# Designing a minibinder against RecX

The target is the regulatory protein RecX from Lucifera butyrica.

Target sequence: MPLNEQDVFQLALTMLSRRSCSEAEVALQLKRKNVDGATVMAVISRLREYGYLNDAALCDLLLHKYSTSKKYGIRAIVDKLKRRGLPGPVIQNVINSFDYAGELKKAQNLIQKYITAKPVSNYEIQTKVARFLYTKGFSQHTINAILEELPSAGQE

Starting binder sequence: MPRKLRKTLKNLRLTAEFDRFGDLALFITDRRGRPPQPQIFTLSGNQLEGTREEAIASVARRYRLSPEEVAELSEVFDEAAEMARARAA

Folding the sequences together gives this model.
Amino acid sequence: MPLNEQDVFQLALTMLSRRSCSEAEVALQLKRKNVDGATVMAVISRLREYGYLNDAALCDLLLHKYSTSKKYGIRAIVDKLKRRGLPGPVIQNVINSFDYAGELKKAQNLIQKYITAKPVSNYEIQTKVARFLYTKGFSQHTINAILEELPSAGQE
Amino acid sequence: MPRKLRKTLKNLRLTAEFDRFGDLALFITDRRGRPPQPQIFTLSGNQLEGTREEAIASVARRYRLSPEEVAELSEVFDEAAEMARARAA
């Protein structure tokens, strides 16, 4: 049975009372409940107009939340934002304003056990550090900066 | 499991592999373990540090590649780009 637009609007408000959602997340849930596309778009527009949906504000909130991790870099954060249905232009703003100095400091702290546990003069260790940071989603800038900071790459 | 690329060029080892975020990285290391330091280039998603052409020029300068070696390096970047496109398909 099709819901009227007001019923759909109220359903979406109930979803949002349970957790913050992107426009795409709400749209997907409404489609899963067999709401037609025109009604979905109308409800999303009203929710946006009234301030119940704001992808930019959600993205800022999630950026701050995900940036508190000591274990991963910007590529992992971007992946998490994409999985939350945030649009490319909004995510691009995150990349344009991201604190890469903070990312570098995070990477420096994270690799400290490699430095203290094994000689950093071994070229194989530097390759393993690069791969480890890559797997954790650190930017190419940060990884290459870390490798330049490691002493004695050619001292074997 | 994502496909890997492995090539040898001069004294360099070039490997490309995907991570779980869907980005492809091209790792460039000296097989002898000597300077200059290893480099990594991300070939998909949001590339934050220039273009493919700038990356190739940087590697060529850093490892003193001949024009023939630069052409081979360019082919490796092309193969890596093809891997990235095939994954998106």

Every structure and outcome here is computed rather than measured, with each effect drawn from comparing predicted interfaces.

## The binder's sheet and a neighboring loop

Would Asn46Ile, in a binder loop, be predicted to help or hurt the interaction with the target? Neither, really. Asn46 has no stable partner, while isoleucine rests against the target's Lys82, and a few contacts appear elsewhere. These additions bring no clear gain, so the starting design remains the current lead.

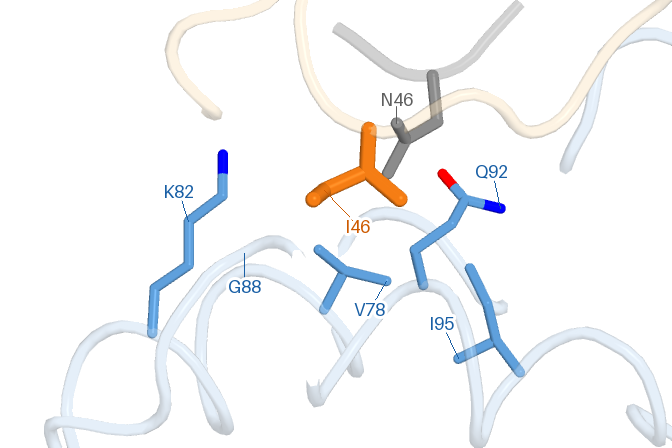
Asn46Ile near the target's Lys82, Gln92 and Ile95, with the old side chain in gray, the new one in orange and target residues in blue. Each close-up shows one of several predicted models, with close polar atoms joined by dashes; the discussion ignores those that don't recur across predictions.

Is Asp23Asn, on the binder's third strand, expected to enhance affinity, reduce it or leave it alone? Reduce it. Asp23 forms a salt bridge with the target's Arg75, and with asparagine the binder has no reliable placement. The amide keeps the shape but drops the charge, which may matter in this starting design, though an uncertain structure cannot establish the cause. The swap is dropped.

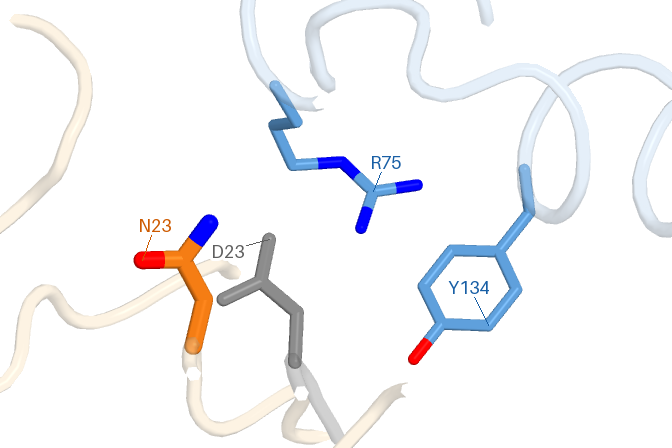
Asp23Asn beside the target's Arg75 and Tyr134.

Which way does predicted binding move with Ile40Thr, on the fourth strand? Downward. Ile40 lies against the target's Tyr134 and Ile143, and its backbone hydrogen-bonds to the target's Asn144. With threonine, the complex becomes uncertain. A hydroxyl is probably a poor fit for this greasy patch, so the current lead stands.

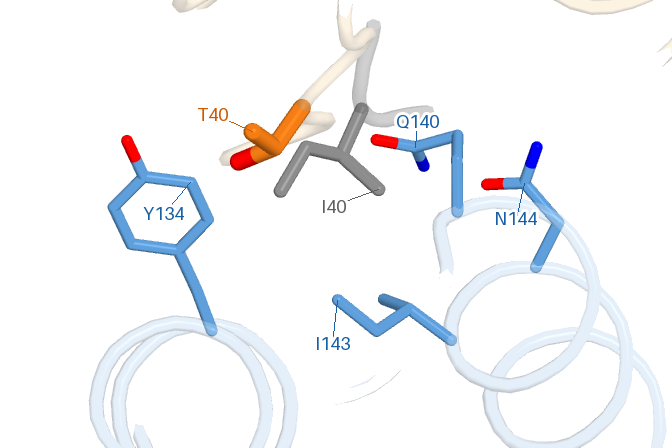
Ile40Thr among the target's Tyr134, Ile143 and Asn144.

If the binder carried Ile40Val, would its predicted binding get stronger? Yes, much stronger. Valine gives up the contact with the target's Tyr134 but keeps those with Ile143 and Asn144. In the preceding binder loop, Gly33 gains a backbone-to-backbone hydrogen bond with the target's Ala153, Pro35 meets its Ser152 and Gln37 meets its Glu148.

Valine is shaped like threonine, so their contrast suggests that this site favors a nonpolar group. Being smaller than isoleucine, it may also let the loop settle closer. This design becomes the current lead.

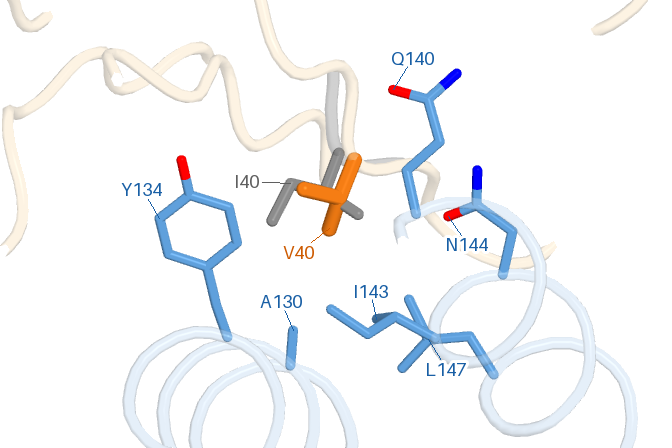
Ile40Val with the target's Tyr134, Ile143, Asn144 and Leu147.

## The hairpin facing the target's Arg75 and Tyr134

Were the binder to carry Asp19Thr and Phe21Lys, how would it fare against the current lead? Far worse, by prediction. Asp19, on the second strand, pairs with the target's Arg75 and touches its Tyr134. Phe21, in the turn, nestles against the target's Arg75, Ala76, Asp79, Lys136 and Gly137. After the swaps, no dependable pose emerges. Losing an acid and an aromatic ring while adding positive charge near an arginine could explain this, but neither swap can be blamed alone. Both are discarded.

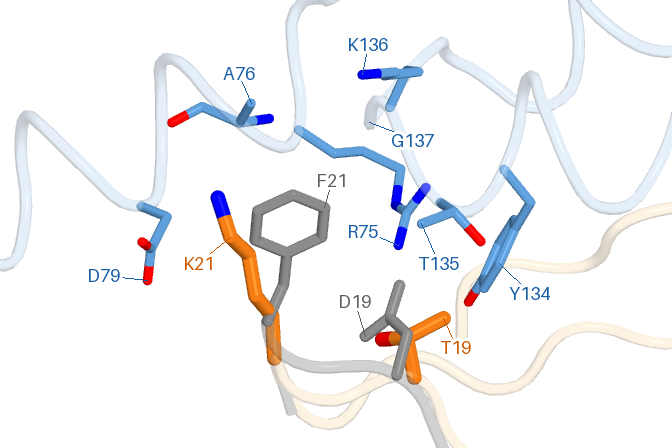
Asp19Thr and Phe21Lys, laid onto the earlier design's pose, near the target's Arg75, Asp79 and Tyr134.

Do Asp23Glu, Ala25Tyr and Asp30Leu, all on the third strand, make this a weaker binder in the model? Yes, much weaker. In the current lead, Asp23 pairs with the target's Arg75, Ala25 sits against Tyr134 and hydrogen-bonds to it through the backbone, and Asp30 only grazes the target's Tyr123. The new design cannot be placed with confidence. A tyrosine may be too bulky where alanine sat so close, although the longer acid or the leucine could also contribute. None is kept.

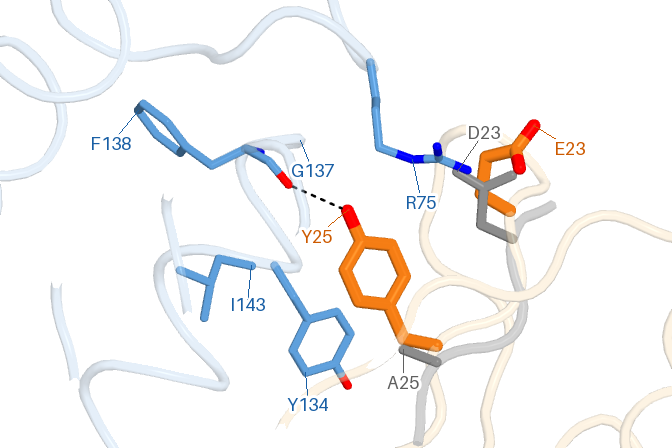
Ala25Tyr and Asp23Glu near the target's Arg75, Tyr134 and Gly137.

Would Asp19Arg, Phe21Tyr and Gly33Arg help or hurt the modelled interaction? Hurt, and badly. Arg19 loses the salt bridge to the target's Arg75 and scarcely reaches Tyr134. Tyr21 keeps most of phenylalanine's contacts and adds a hydrogen bond to the backbone of the target's Thr135. Arg33 loses glycine's bond to the target's Ala153, and the binder's Ala25 and Gln37 lose hydrogen bonds too. Charge reversal beside Arg75 is a plausible culprit, but it is not isolated. The current lead stays.

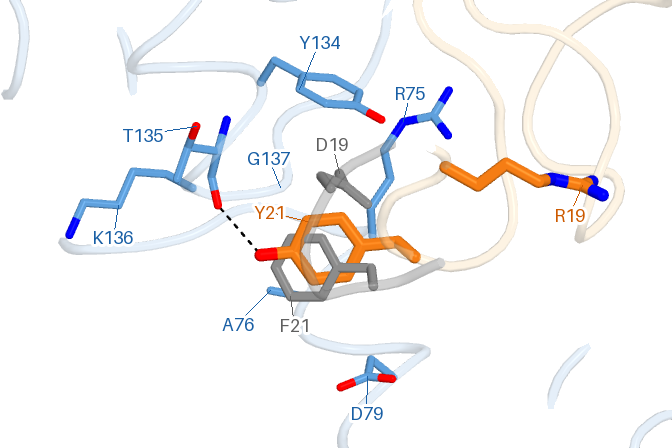
Phe21Tyr and Asp19Arg around the target's Arg75, Tyr134 and Thr135.

## The fourth strand and the loops on either side

Is the loop pair Gln47Lys and Glu49Lys predicted to be affinity-enhancing, affinity-reducing or neutral? Strongly affinity-reducing. Before, Gln47 skims the target's Arg75 and Glu49 leans on its Gln140. Afterward the binder shifts, with Lys47 reaching the target's Gln92 and Lys49 its Tyr100 and His141. New bonds form, including a salt bridge from the binder's Arg61 to the target's Glu148, but the binder's Glu17 loses its bridge to Arg131 and Ala25 its bond to Tyr134. The added positive charge seems to favor a poorer arrangement, and the pair is set aside.

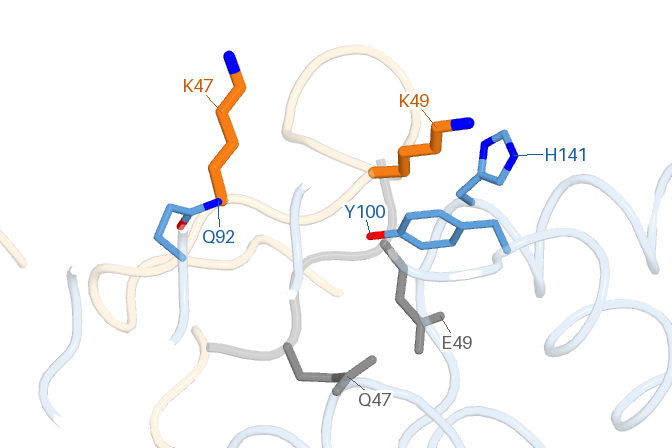
Glu49Lys and Gln47Lys, with the old binder laid onto the new pose, near the target's Gln92, Tyr100 and His141.

In which direction do Pro35Gly and Gln37Ser, in the loop before the fourth strand, move predicted binding? Upward. Pro35 touches the target's Ser152, whereas Gly35 bonds backbone to backbone with Ala153, taking over from the binder's Gly33. Gln37 spans the target's Gln126, Leu147, Glu148 and Leu150, while the shorter serine touches Leu147 and hydrogen-bonds to its backbone. The binder's Asp30 and Pro38 also engage the target's Tyr123.

Glycine offers flexibility and a backbone NH that proline lacks, which may help the loop fit, although the credit belongs to the pair. Both swaps enter the current lead.

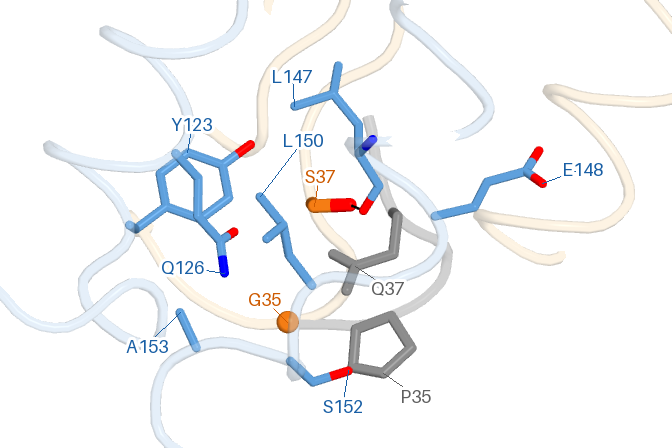
Gln37Ser and Pro35Gly near the target's Tyr123, Leu147 and Ala153.

With Val40Ile and Thr42Ile on the fourth strand, would predicted binding get stronger? No, it would stay about the same. Ile40 regains the target's Tyr134. Ile42 keeps threonine's backbone bond to the target's Gln140 and adds side-chain contact with Arg75, Tyr134 and Gln140. Since valine did better at position 40 earlier, a loss there might offset a gain at 42, but this design cannot separate them. The current lead is unchanged.

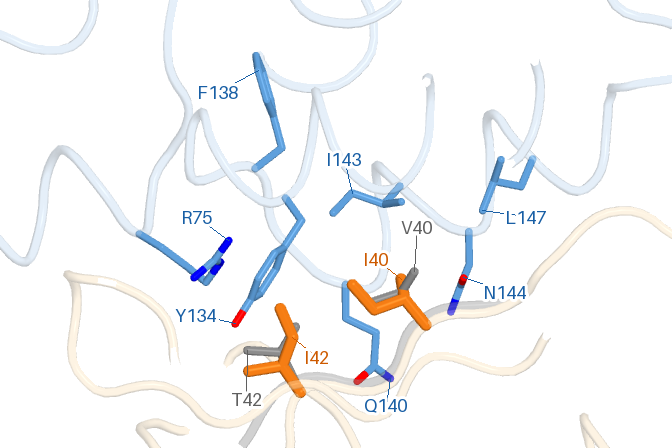
Val40Ile and Thr42Ile beside the target's Arg75, Tyr134, Gln140 and Ile143.

How would a binder with Ala25Gly, Ser37Pro and Thr42Ile compare with the current lead? It is predicted to do better. Gly25 loses alanine's side-chain contact with the target's Tyr134 but retains the backbone hydrogen bond. Pro37 trades serine's hydrogen bond for a seat against the target's Gln126, Leu147 and Leu150. Ile42 again reaches the target's Arg75, Tyr134 and Gln140, this time with valine at position 40.

Glycine may make room for the target's tyrosine while proline and isoleucine bury nonpolar surface, though their shares are unknown. All three are carried forward in the current lead.

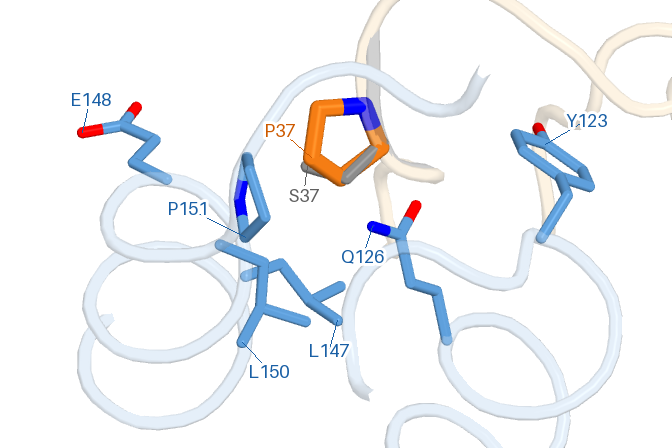
Ser37Pro near the target's Gln126, Leu147 and Leu150.

Does Leu48Lys, in the loop after the fourth strand, weaken predicted binding? No, it is essentially unchanged. Leu48 only brushes the target's Gln140, and lysine finds no lasting partner. The position probably contributes little, and leucine stays.

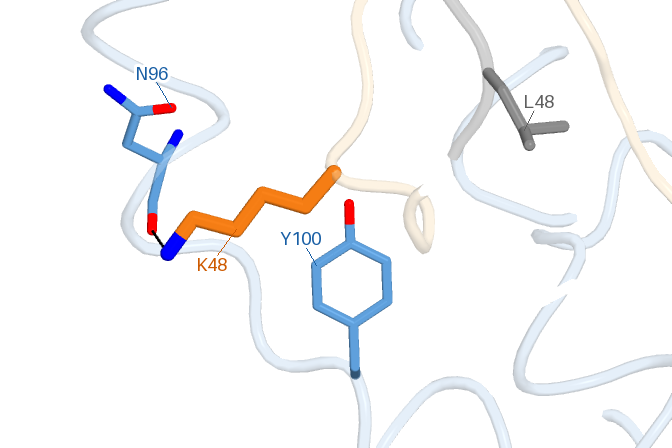
Leu48Lys, with the old binder laid onto the new pose, near the target's Asn96 and Tyr100.

## Polar contacts and the rim of the interface

Would Asp23Ser be expected to help or hurt binding? Neither, really. Serine gives up the salt bridge to the target's Arg75 but keeps the backbone hydrogen bond to Tyr134, while the binder's Glu49 loses some contacts. The charge at position 23 thus appears dispensable here, unlike what Asp23Asn suggested in the starting design. Either the remodelled interface is more forgiving or asparagine has a drawback of its own. Asp23 is retained.

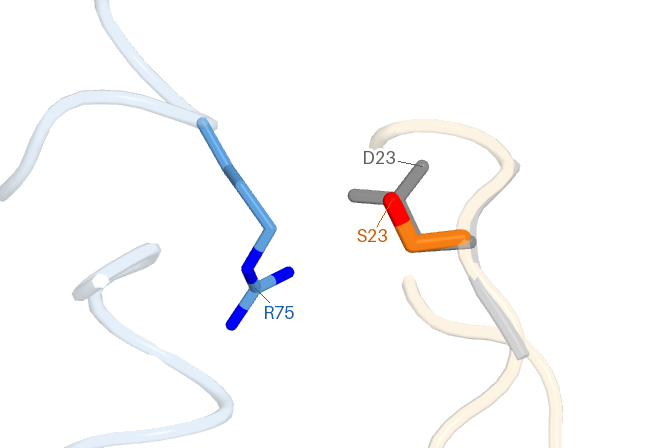
Asp23Ser beside the target's Arg75.

Do Glu49Leu and Arg62Phe raise, lower or preserve predicted affinity? They lower it. Glu49 now sits against the target's Ser139 and Gln140 and hydrogen-bonds to the backbone of Gln140 and His141. Arg62, on the binder's first helix, forms a salt bridge with the target's Glu148. Neither replacement holds a contact, and the binder's Thr29, Gly35 and Pro37 lose contacts as well. Nonpolar side chains cannot supply those polar bonds, which likely explains the decline without showing which matters more. Both swaps are dropped.

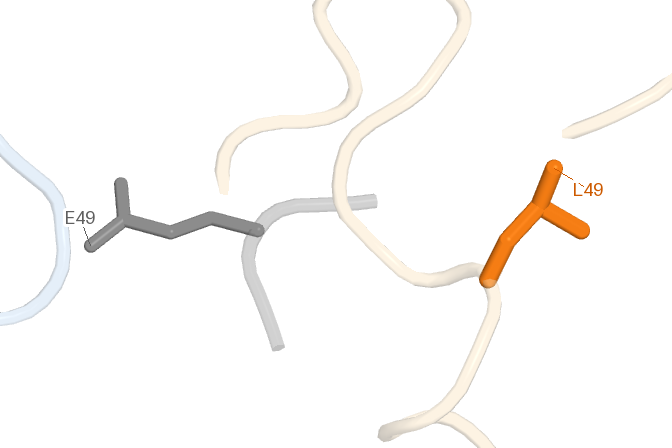
Glu49Leu, with the old binder laid onto the new pose and no target residue close enough to draw.

Which way does Phe18Trp, on the second strand, shift modelled binding? In no clear direction. Either ring makes only glancing contact with the target's Tyr134, so the extra bulk apparently finds nothing to fill. The current lead keeps phenylalanine.

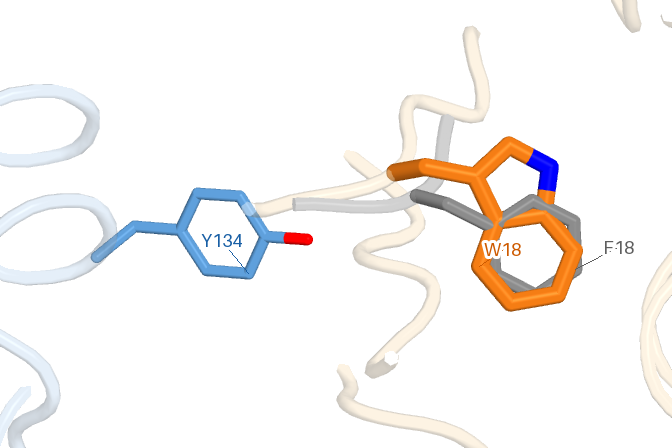
Phe18Trp near the target's Tyr134.

If the binder carried Asp23Thr and Gly33His, would it be predicted to bind more tightly? No, about the same. Threonine replaces the salt bridge to the target's Arg75 with a hydrogen bond and close contact, keeping the backbone bond to Tyr134. Where Gly33 only skirts the target, histidine lies against Tyr123 and Glu124 and hydrogen-bonds to the latter. The result fits a tolerance for small hydroxyl side chains at position 23, but the pair is not adopted.

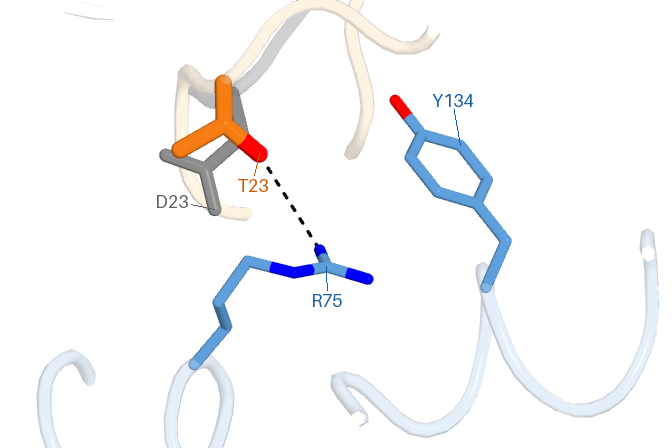
Asp23Thr beside the target's Arg75 and Tyr134.

Were the binder to carry the loop swaps Arg32Ile and Pro37Arg, how would it fare? Likely on par with the current lead, by prediction. Arg32 hardly reaches the target's Glu156, and isoleucine has no steady partner. Arg37 exchanges proline's nonpolar contact with the target's Leu147 and Leu150 for hydrogen bonds to their backbones, and also touches Gln126, Glu148 and Ser152. Meanwhile, the binder's Gly35 loses its bond to the target's Ala153. Gains and losses may cancel, and neither swap is kept.

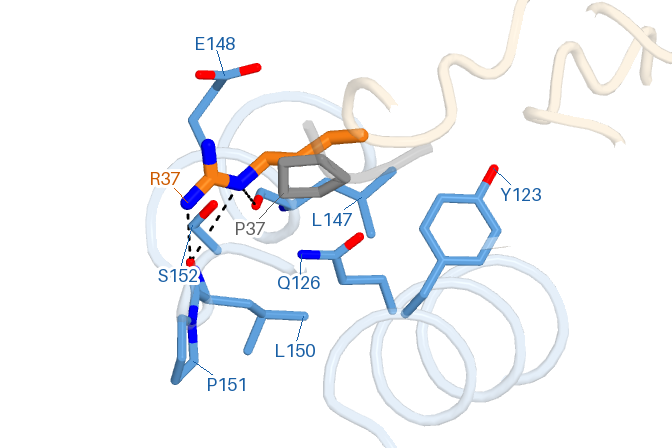
Pro37Arg among the target's Gln126, Leu147, Leu150 and Ser152.

## The whole interface

The best design differs from the start by Ala25Gly, Pro35Gly, Gln37Pro, Ile40Val and Thr42Ile. It has a confidently modelled interface and is predicted to bind far better.

Final binder sequence: MPRKLRKTLKNLRLTAEFDRFGDLGLFITDRRGRGPPPQVFILSGNQLEGTREEAIASVARRYRLSPEEVAELSEVFDEAAEMARARAA

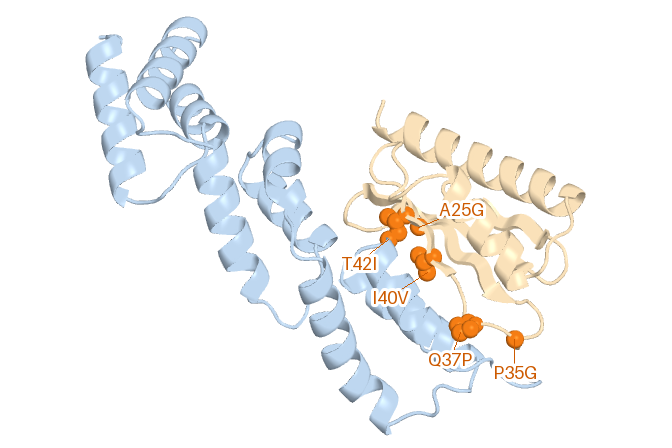
The final complex, with the target in pale blue, the binder in pale orange and side chains that differ from the start as orange spheres.

The predictions favor a binder sheet gathered around the target's Tyr134, which hydrogen-bonds to the backbone of binder positions 17, 23 and 25 and touches Phe27. The clearest single preference is for a small nonpolar valine at binder position 40, against the target's Ile143. Glycine at 25 and 35, proline at 37 and isoleucine at 42 are favored too, though only as parts of combined swaps.

Around this core, the favored design pairs its Glu17 with the target's Arg131, Asp19 with Arg75 and Arg62 with Glu148. It also keeps an aromatic ring at 21 beside the target's Arg75 and Ala76, and Glu49 at the target's Gln140 and His141. In the improved binder, position 23 tolerates serine or threonine, while the swaps at 18 and 48 change little.

The predictions disfavor threonine at 40 and, in the starting design, asparagine at 23. On evidence from combined swaps, they also argue against positive charge at 19, 21 or 49, bulk at 25, and replacing the polar side chains at 49 and 62 with greasy ones.